Antibody variants against a bacterial DUF503 domain-containing protein

The target is a bacterial DUF503 domain-containing protein: MIIGLRTVELFIPHAQSLKEKRQVLRRIKDRVKSKLNVSYSEIDHQDKWQRSCLGFVTIANRRVDIDRRLDSIIRIIEADDRVVVVEMEQEYL

The starting antibody Fv, with its heavy and light chains each numbered sequentially, is: VH: QVQLKESGPGLVAPSQSLSITCTVSGFSVTTNILSWIRQPPGKGLEWLGVIWFSGKTYYNSAFLSRLSISKDNSKSQVFLKMNSLQTDDTAIYYCVRTSEKKGPVWGAGTTVTVSS VL: DVLMTQTPLSLPVSLGDQASISCRSSQSLDYPDGPTLLEWYLQKPGQSPQLLIYKVSNRYSGVPDRFSGSGSGTDFTLKINRVEAEDLGLYYCFQHNFYPSTFGGGTKLEIK

Backbone model:
């Protein structure tokens, strides 16, 4: 059993309020949830309009399955023109 | 341990193309940003371009369409290709892991000489 | 493009002196809700550049505490409290808040 953690730093250049940021993040979270078996949360920058750090976690028996699943998150996020990924980290537990 | 190692042709004739491979270990090219920087002999450092997580690239405008950066995630490699070399493209070429949160990590560099 | 101007171009010192190198950007490197990505490098003769400072003021691992970085907006400074022989060489500032990312022209720290 392996736990995979991916952290993703986002820049949201056009958000002018926390409400606008939350709308962008909700759309991303909904798309990730509809396509991938992962648990997720905003883990930093909750008080920033134009920044967010999202944490994604999943569990599998093989590292390759974790990698494939978590790598799909990049494609989902970058399909949204309203966000830019500025930093990313991965850890296995 | 994070490492980057550049491998290039050494000597190239003018008007030919340059291909350099950066092989990385200790981190994934799918979760990191890689850039290329060069230093001509006796001159300062020159940023060439960058490749992001999804493969999106940004280039120094001085190199217009003759520069391309790509990567192969399965081989842990990032590639620099530069066409139409001239003698002033002689330099040490570096690949660099770029980060907003962490200090960057540089390769040792590979020397490319453009001469007939 | 963001132009990075370093001063002085040459800085002669005696060992033990305090040294100060300035880097000025042609536009603000202040970044809404994000860090200023300003770095300082030392390049000794025949060697690759080595990172000293990142994000304006963070010393890289293994860098002595006699090195410090500061600044904001368009004005940035690297200070060396007591210059030692191994500190001699070329110093570069570098910004990567904006593409193309750009280096300063360099400052040579040398014995007077």
């Amino acid at each position: 059993m392996i736990i995979g953690l991916r952290t993703v730093e986002l820049f949201i250049p056009h958000a002018q309020s926390l409400k606008e940021k939350r709308q962008v993040l909700r759309r991303i979270k909904d798309r990730v949830k509809s396509k991938l078996n992962v648990s997720y949360s905003e883990i930093d920058h909750q008080d920033k309009w134009q920044r967010s750090c999202l944490g994604f976690v999943t569990i599998a028996n093989r590292r390759v399955d974790i990698d494939r699943r978590l790598d799909s998150i990049i494609r989902i996020i970058e399909a949204d023109d309203r966000v830019v990924v500025v930093e990313m980290e991965q850890e296995y537990l | 341990q994070v490492q980057l190692k550049e491998s290039g042709p050494g000597l190239v004739a003018p008007s030919q193309s340059l291909s350099i491979t950066c092989t990385v270990s200790g981190f994934s090219v799918t979760t990191n940003i890689l850039s290329w920087i060069r230093q001509p002999p006796g001159k300062g450092l020159e940023w060439l371009g960058v490749i992001w997580f999804s493969g999106k690239t940004y280039y120094n405008s001085a190199f217009l369409s003759r520069l391309s950066i790509s990567k192969d995630n399965s081989k842990s490699q990032v590639f620099l290709k530069m066409n139409s070399l001239q003698t002033d493209d002689t330099a040490i070429y570096y690949c660099v892991r770029t980060s907003e949160k962490k200090g960057p990590v540089w390769g040792a560099g590979t020397t490319v000489t453009v001469s007939s | 493009d963001v132009l990075m101007t370093q001063t002085p171009l040459s800085l002669p010192v005696s060992l033990g002196d305090q040294a100060s190198i300035s880097c000025r950007s042609s536009q603000s490197l202040d970044y809404p809700d994000g860090p200023t990505l300003l770095e300082w490098y030392l390049q000794k003769p025949g060697q690759s550049p080595q990172l000293l400072i990142y994000k304006v003021s963070n010393r890289y691992s293994g860098v002595p505490d006699r090195f410090s970085g500061s600044g904001s907006g368009t004005d940035f400074t690297l200070k060396i409290n007591r210059v030692e022989a191994e500190d001699l060489g070329l110093y570069y500032c570098f910004q990567h808040n904006f593409y193309p990312s750009t280096f300063g022209g360099g400052t040579k720290l040398e014995i007077k």

Every structure and every change in binding described here is a computed prediction, not a measurement.

What happens when heavy T31S is combined with light D33F? Heavy T31 rests against target M88, while light D33 lies against target K48, Q50 and R51 and hydrogen-bonds to the backbone of W49 and Q50.

Prediction: The variant is far inferior by the score, so the starting design remains the incumbent, the best design so far. No reliable bound arrangement emerges. Phenylalanine cannot make the aspartate's side-chain hydrogen bonds, a plausible cause, although the two changes are not separated.

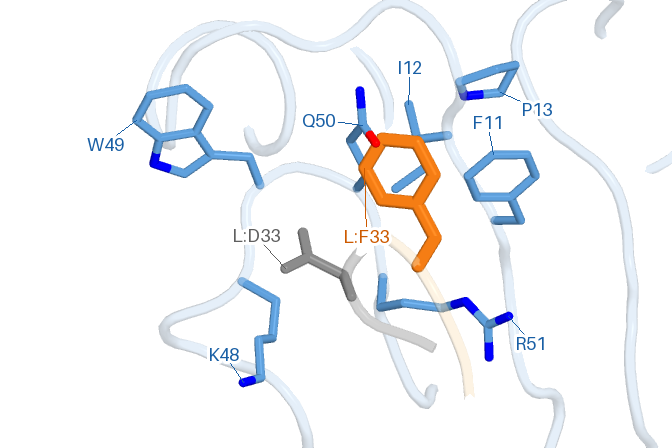
Light D33F is overlaid on the earlier pose near target F11 and K48 to R51, with the old side chain gray, the new one orange and target residues blue. Throughout, dashed lines are the polar contacts of just the one model drawn; some don't hold up in repeat predictions, and the text doesn't count them.

How does heavy F53I fare alone? This CDR-H2 phenylalanine lies along the target strand from V85 to M88.

Prediction: The change is predicted to destabilize the complex severely, and the antibody can no longer be placed with confidence. Isoleucine is also hydrophobic, so the strand probably needs the breadth and flatness of the ring.

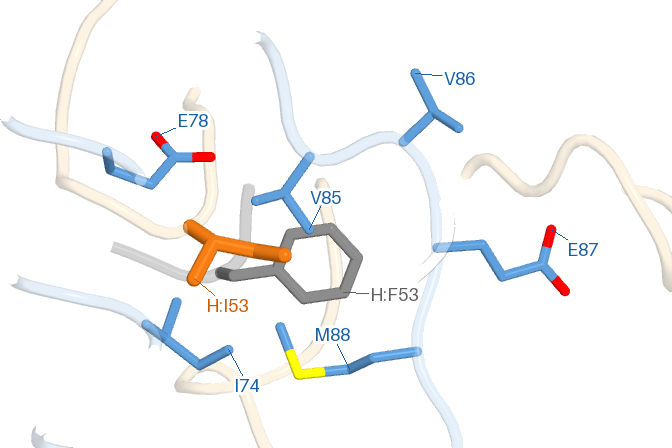
Heavy F53I is shown with target I74, E78 and V85 to M88.

What does heavy T31L do? The threonine, in CDR-H1, contacts target M88.

Prediction: This variant is superior by the score and becomes the incumbent. Leucine keeps the contact with target M88 and also reaches R6. Its longer nonpolar side chain probably covers more of the strand surface.

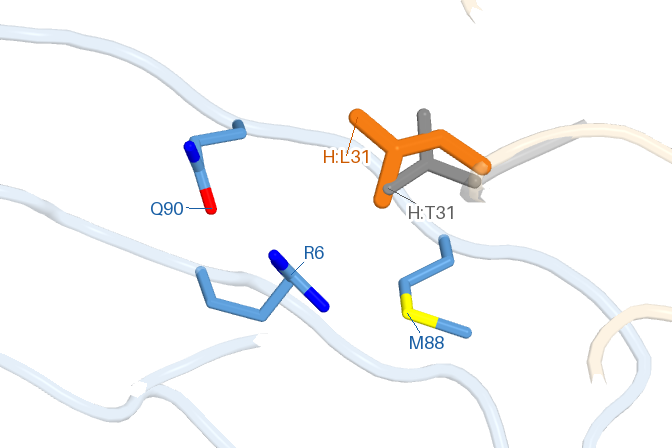
Heavy T31L appears beside target R6, M88 and Q90.

What follows from heavy F53L together with heavy S54T? The phenylalanine covers target V85 to M88, and the serine hydrogen-bonds to E78 on a target helix.

Prediction: The pair is far inferior by the score and yields no dependable model of the complex. Losing the ring may be enough to explain this, as with isoleucine, so the effect of threonine's extra methyl group remains unknown.

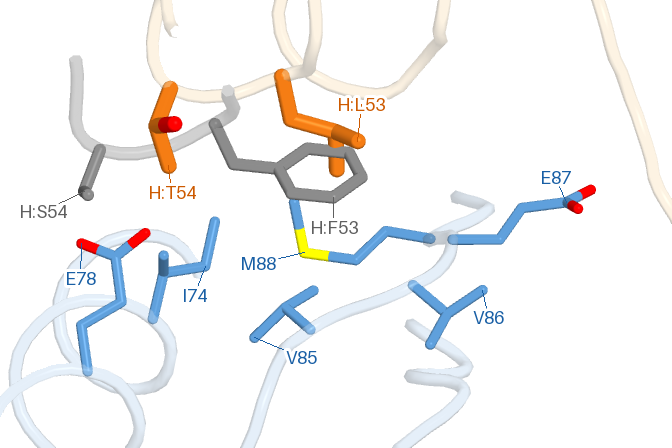
Heavy F53L and S54T are shown with target I74, E78 and V85 to M88.

How do heavy L31W and light D33L compare with the incumbent? Heavy L31 touches target R6 and M88, and light D33 sits against the target's K48 to R51 stretch, hydrogen-bonding to its backbone.

Prediction: Together they are predicted to destabilize the complex greatly, leaving its geometry uncertain. Leucine offers the target backbone no side-chain hydrogen bond, and tryptophan may be too bulky for its site. Either could be responsible.

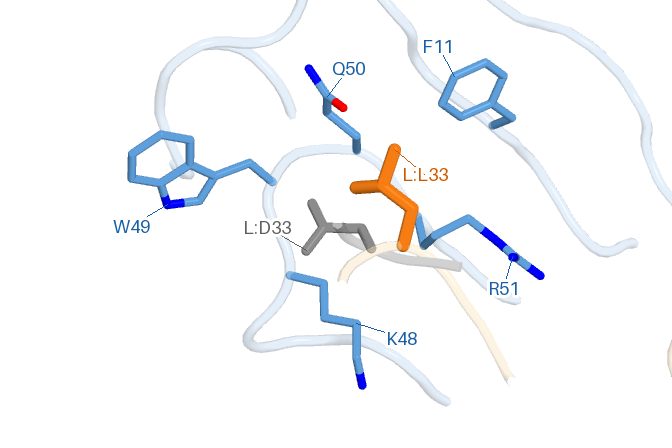
Light D33L is shown among target F11, K48, W49, Q50 and R51.

What is the effect of heavy S99N? This CDR-H3 serine hydrogen-bonds to target E87.

Prediction: By the score the variant is far inferior, and it has no trustworthy placement on the target. Asparagine can also donate hydrogen bonds, which suggests that the site depends on the small size and short reach of serine.

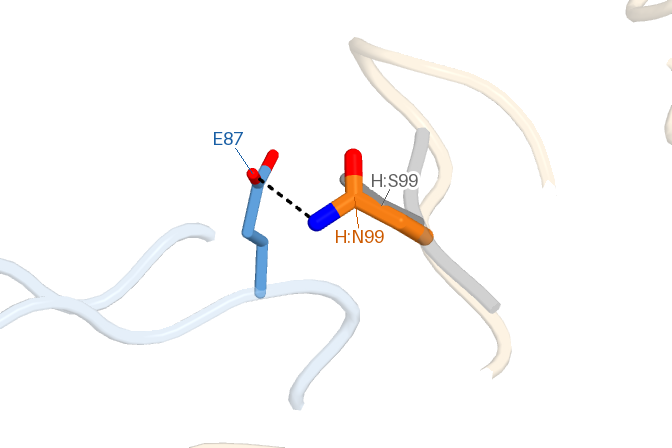
Heavy S99N appears next to target E87.

What comes of heavy T98L with light S101G? The original residues, in CDR-H3 and CDR-L3, make no lasting contact with the target.

Prediction: The pair is predicted to stabilize the complex, and both changes are carried forward. Neither new residue engages the target, and heavy W52 loses its contact with target V86, so the contacts do not explain the gain. An effect on loop shape is possible.

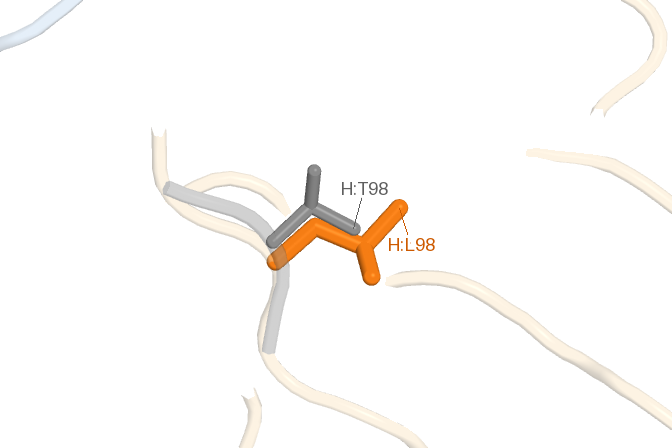
Heavy T98L is shown with no target residue close enough to draw.

How does the design respond to heavy T30S and light Y60K? Heavy T30 grazes target D71, I74 and M88, while light Y60, in CDR-L2, has no steady partner on the target.

Prediction: Superior by the score, this variant takes over as incumbent. Heavy S30 only brushes target D71 and M88, and light K60 stays out of contact. Elsewhere, heavy W52 meets target E78, heavy K101 forms a salt bridge with target E89, and light P35 meets target F11, while heavy E100 leaves target V86. The benefit may come from this resettling of the interface.

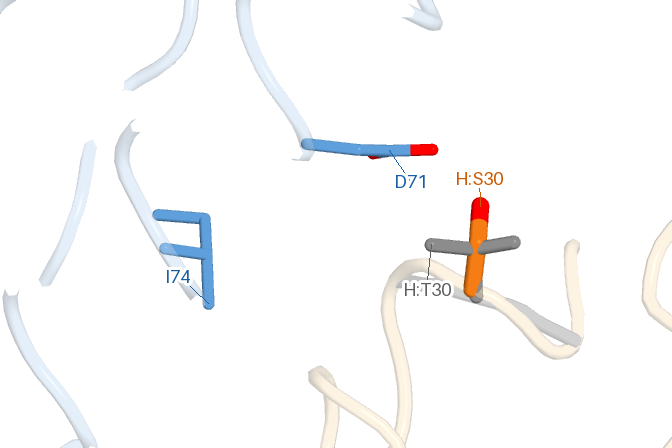
Heavy T30S is shown near target D71 and I74.

What does light H96N do? This CDR-L3 histidine has no persistent target contact.

Prediction: The variant is about level by the score, and the incumbent stays. Asparagine does not engage the target either, which fits the lack of effect.

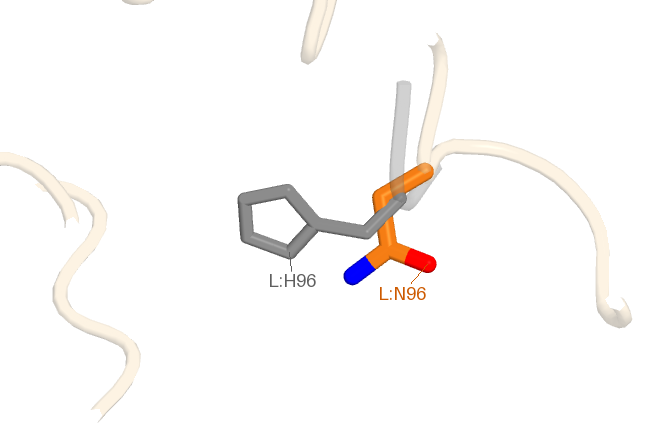
Light H96N appears with no target residue in drawing range.

What results from heavy K101R, light G34A and light Y99I together? Heavy K101 lies against target E87, makes a backbone hydrogen bond to it and pairs with target E89. Light G34 skims target F11, Q50 and R51, and light Y99 has no regular contact.

Prediction: The three changes are predicted to stabilize the complex and enter the incumbent. Heavy R101 keeps the lysine's contacts and adds a salt bridge to target E9, light A34 settles against target F11, and light I99 stays clear. Heavy F53 and E100 gain contact with target V86, heavy F53 loses target E78, and light D33 shifts its hydrogen bonding toward target R51. Arginine's broad charged group and alanine's methyl may both help, but neither is tested alone.

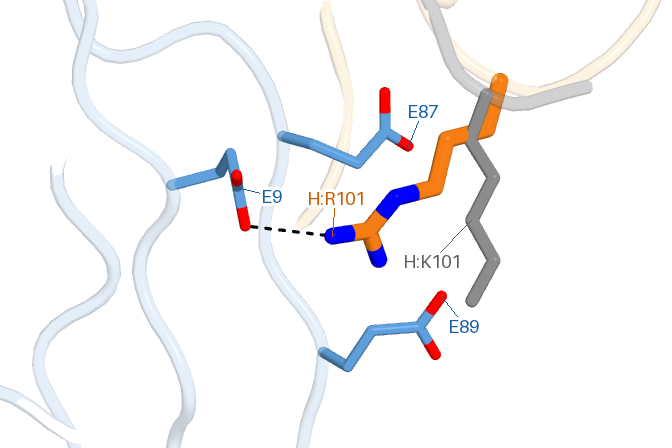
Heavy K101R is shown with target E9, E87 and E89.

How do heavy L34F and light N97S fare? Neither original residue, in CDR-H1 or CDR-L3, consistently touches the target.

Prediction: Predicted stability is essentially unchanged, and the pair is not kept. The new residues also stay off the target. Hydrogen bonds gained from heavy F53 to target E78 and from light D33 to target W49 may offset contacts lost between heavy R101 and target E9 and between light D33 and target R51.

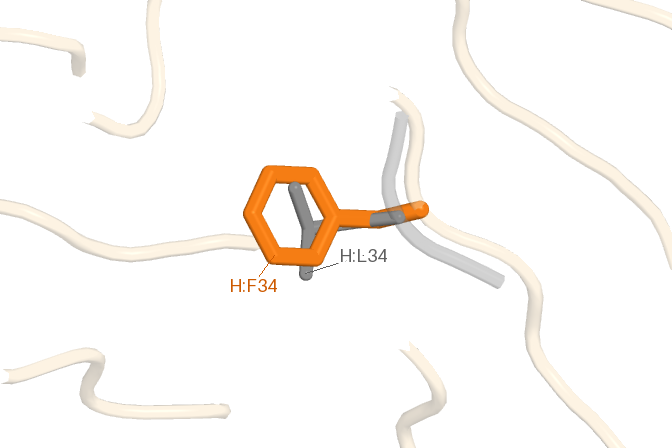
Heavy L34F is shown without any target residue near enough to draw.

What happens with heavy W52M and heavy R101H? The tryptophan leans on target V84, and the arginine bridges target E9 and E89 while contacting E87.

Prediction: The variant is inferior by the score. Methionine only grazes target E78 and V85, and histidine still touches target E87 but loses the salt bridges and the backbone hydrogen bond. Light D33 also slips off target R51, though heavy F53 regains target E78. A shorter, mostly neutral histidine probably suits the acidic patch less well, and losing the tryptophan may add to the cost.

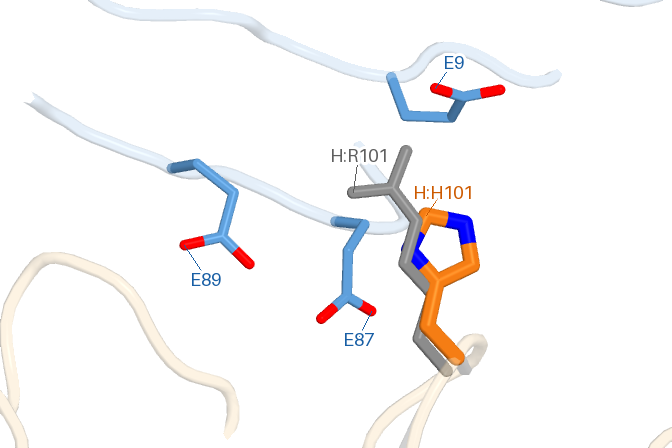
Heavy R101H appears beside target E9, E87 and E89.

What is the outcome of heavy Y58D with light P32K, N97S and F98H? Light P32, in CDR-L1, lightly touches target F11 and Q50, and the other three have no sustained contact.

Prediction: The set is superior by the score and becomes the incumbent. Light K32 lies against target W49 and makes a backbone hydrogen bond to Q50, while the other new residues remain off the target. Heavy F53 and K56 gain contacts with target E78, light D33 trades target R51 for the W49 backbone, and heavy R101 loses target E9. Replacing proline may free the backbone to fit the target loop, though the credit cannot be assigned to one change.

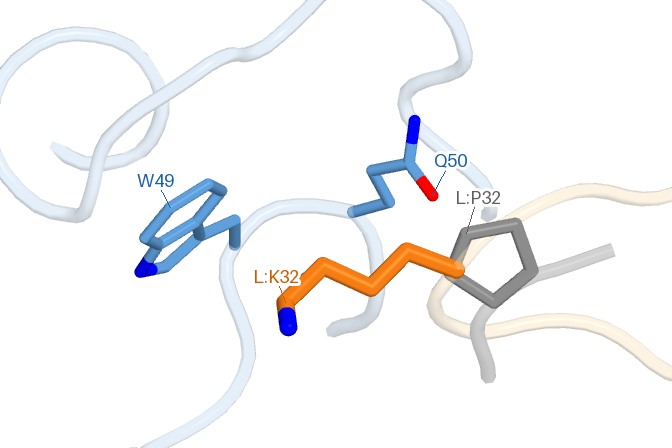
Light P32K is shown with target W49 and Q50.

How does a variant with heavy L31Y, S54G and R101G plus light Y31N compare? Heavy L31 now touches target M88 and Q90. Heavy S54 nestles against target I74, R75 and E78, hydrogen-bonding to the last. Heavy R101 engages target E87 and E89, and light Y31 covers target F11 and P13.

Prediction: The combination is predicted to destabilize the complex. Heavy Y31 adds hydrogen bonds to target R6 and Q90, but heavy G54 keeps only a backbone bond to target E78, heavy G101 loses touch with the target, and light N31 retains only target F11. The losses from the three trimmed side chains probably outweigh anything gained from the tyrosine or from new backbone bonds nearby.

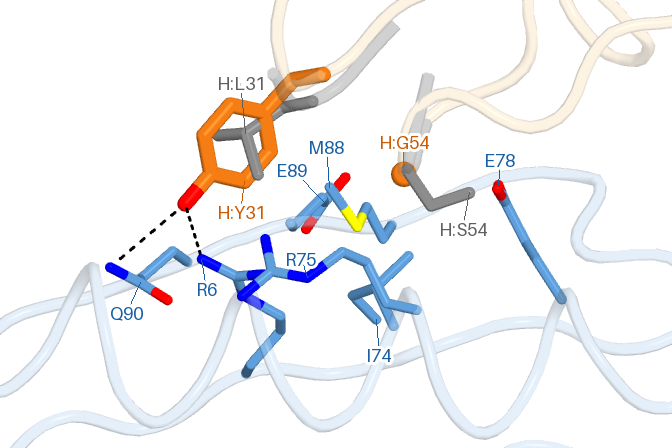
Heavy L31Y and S54G are shown with target R6, I74, R75, E78 and M88 to Q90.

What does heavy E100H do alone? The glutamate forms a salt bridge with target R51, touches V86 and makes a backbone hydrogen bond to E87.

Prediction: By the score it is inferior to the incumbent. Histidine preserves the contacts with target V86 and E87 but not the salt bridge, and heavy K56 also loses its pairing with target D81. A negative charge facing target R51 therefore seems to matter.

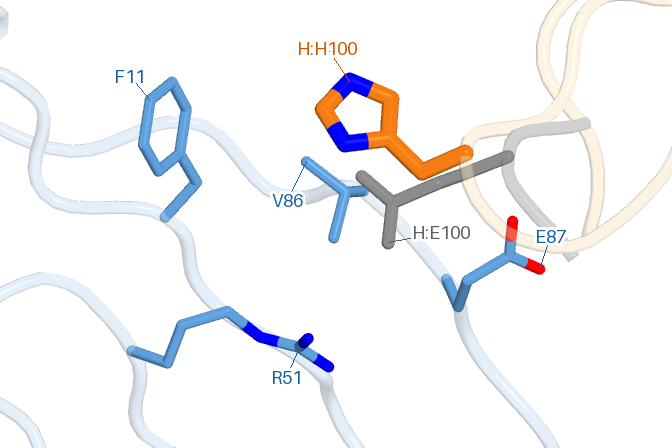
Heavy E100H appears among target F11, R51, V86 and E87.

What is the effect of light D33E? The aspartate rests against target K48 and Q50 and hydrogen-bonds to the backbone of W49 and Q50.

Prediction: The two designs are comparable by the score, so aspartate stays. Glutamate reproduces its contacts, while heavy E100 gains contact with target E87 and light K32 loses target W49. The target loop apparently accepts a carboxylate at either length.

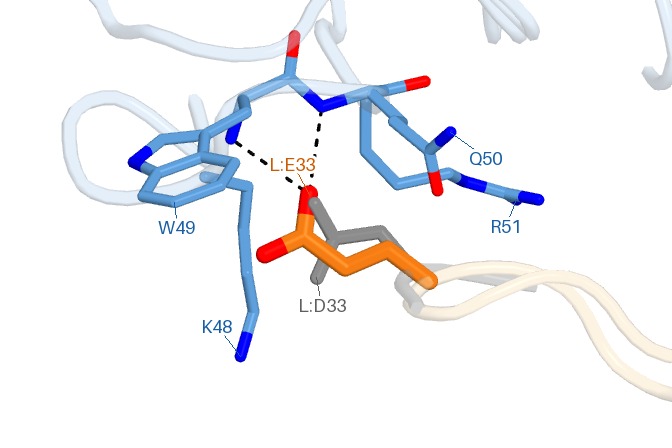
Light D33E is shown with target K48, W49, Q50 and R51.

What follows from heavy F53T with heavy E100R? The phenylalanine contacts target E78 and V85 to M88, and the glutamate pairs with target R51 while contacting V86 and E87.

Prediction: These changes are predicted to destabilize the complex sharply, and no credible bound structure results. Threonine removes the ring, and arginine would bring a positive charge up to target R51. Both are likely liabilities, given the single changes at these positions.

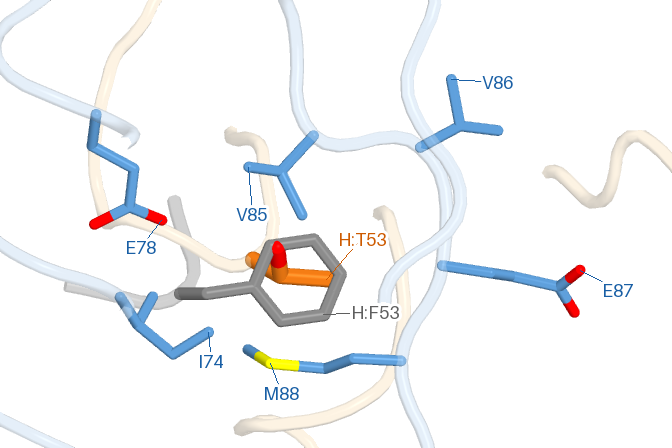
Heavy F53T appears with target I74, E78 and V85 to M88.

How does light K32Y fare? The lysine lies against target W49 and makes a backbone hydrogen bond to Q50.

Prediction: The variant roughly ties with the incumbent by the score and is not adopted. Tyrosine keeps those contacts and also leans on target Q50, while heavy E100 loses target V86. The backbone bond may matter more here than the lysine's charge.

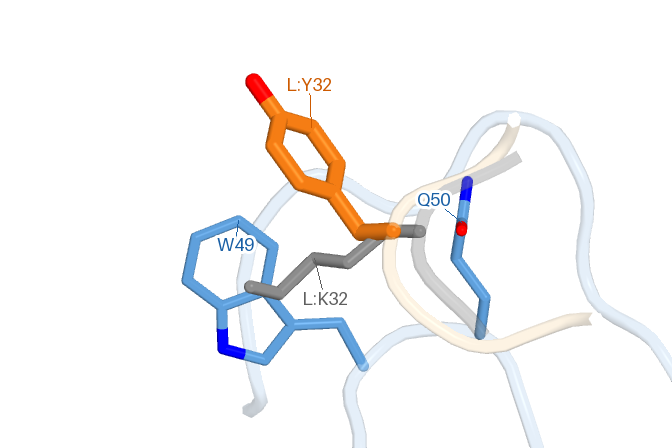
Light K32Y is shown beside target W49 and Q50.

The best design overall is the last incumbent: VH: QVQLKESGPGLVAPSQSLSITCTVSGFSVSLNILSWIRQPPGKGLEWLGVIWFSGKTDYNSAFLSRLSISKDNSKSQVFLKMNSLQTDDTAIYYCVRLSERKGPVWGAGTTVTVSS VL: DVLMTQTPLSLPVSLGDQASISCRSSQSLDYKDAPTLLEWYLQKPGQSPQLLIYKVSNRKSGVPDRFSGSGSGTDFTLKINRVEAEDLGLYYCFQHSHIPGTFGGGTKLEIK

It carries heavy T30S, T31L, Y58D, T98L and K101R, and light P32K, G34A, Y60K, N97S, F98H, Y99I and S101G. It is far superior to the starting design by the score, and its interface is modelled with confidence.

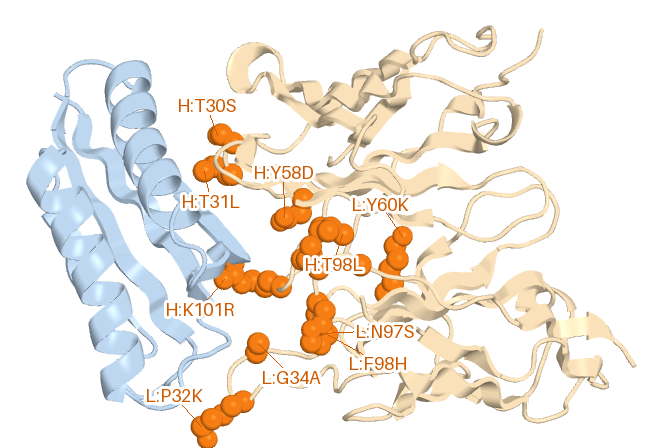
The final complex is shown with the target pale blue, the antibody pale orange and the side chains that differ from the start as orange spheres.

Against this target, the predictions favor a heavy chain that covers the target strand from V84 to Q90, with an aromatic ring at heavy 53, leucine over threonine at heavy 31, and a small serine at heavy 99 to bond with target E87. They also favor matched charges, with glutamate at heavy 100 facing target R51 and a long basic side chain at heavy 101 near target E89. Heavy W52 on target V84 and heavy S54 on the target helix look worth keeping, though they are changed only in combinations. Heavy K56, never varied, reaches target E78 and D81.

In the light chain, the predictions favor Y31 and A34 against target F11, lysine or tyrosine at 32 with a backbone bond to target Q50, and aspartate or glutamate at 33 for the backbone of target W49 and Q50. They disfavor non-aromatic replacements for heavy F53, asparagine at heavy 99 and loss of the acid at heavy 100. On the weaker evidence of combined changes, they also disfavor hydrophobic residues at light 33 and loss of the positive charge at heavy 101.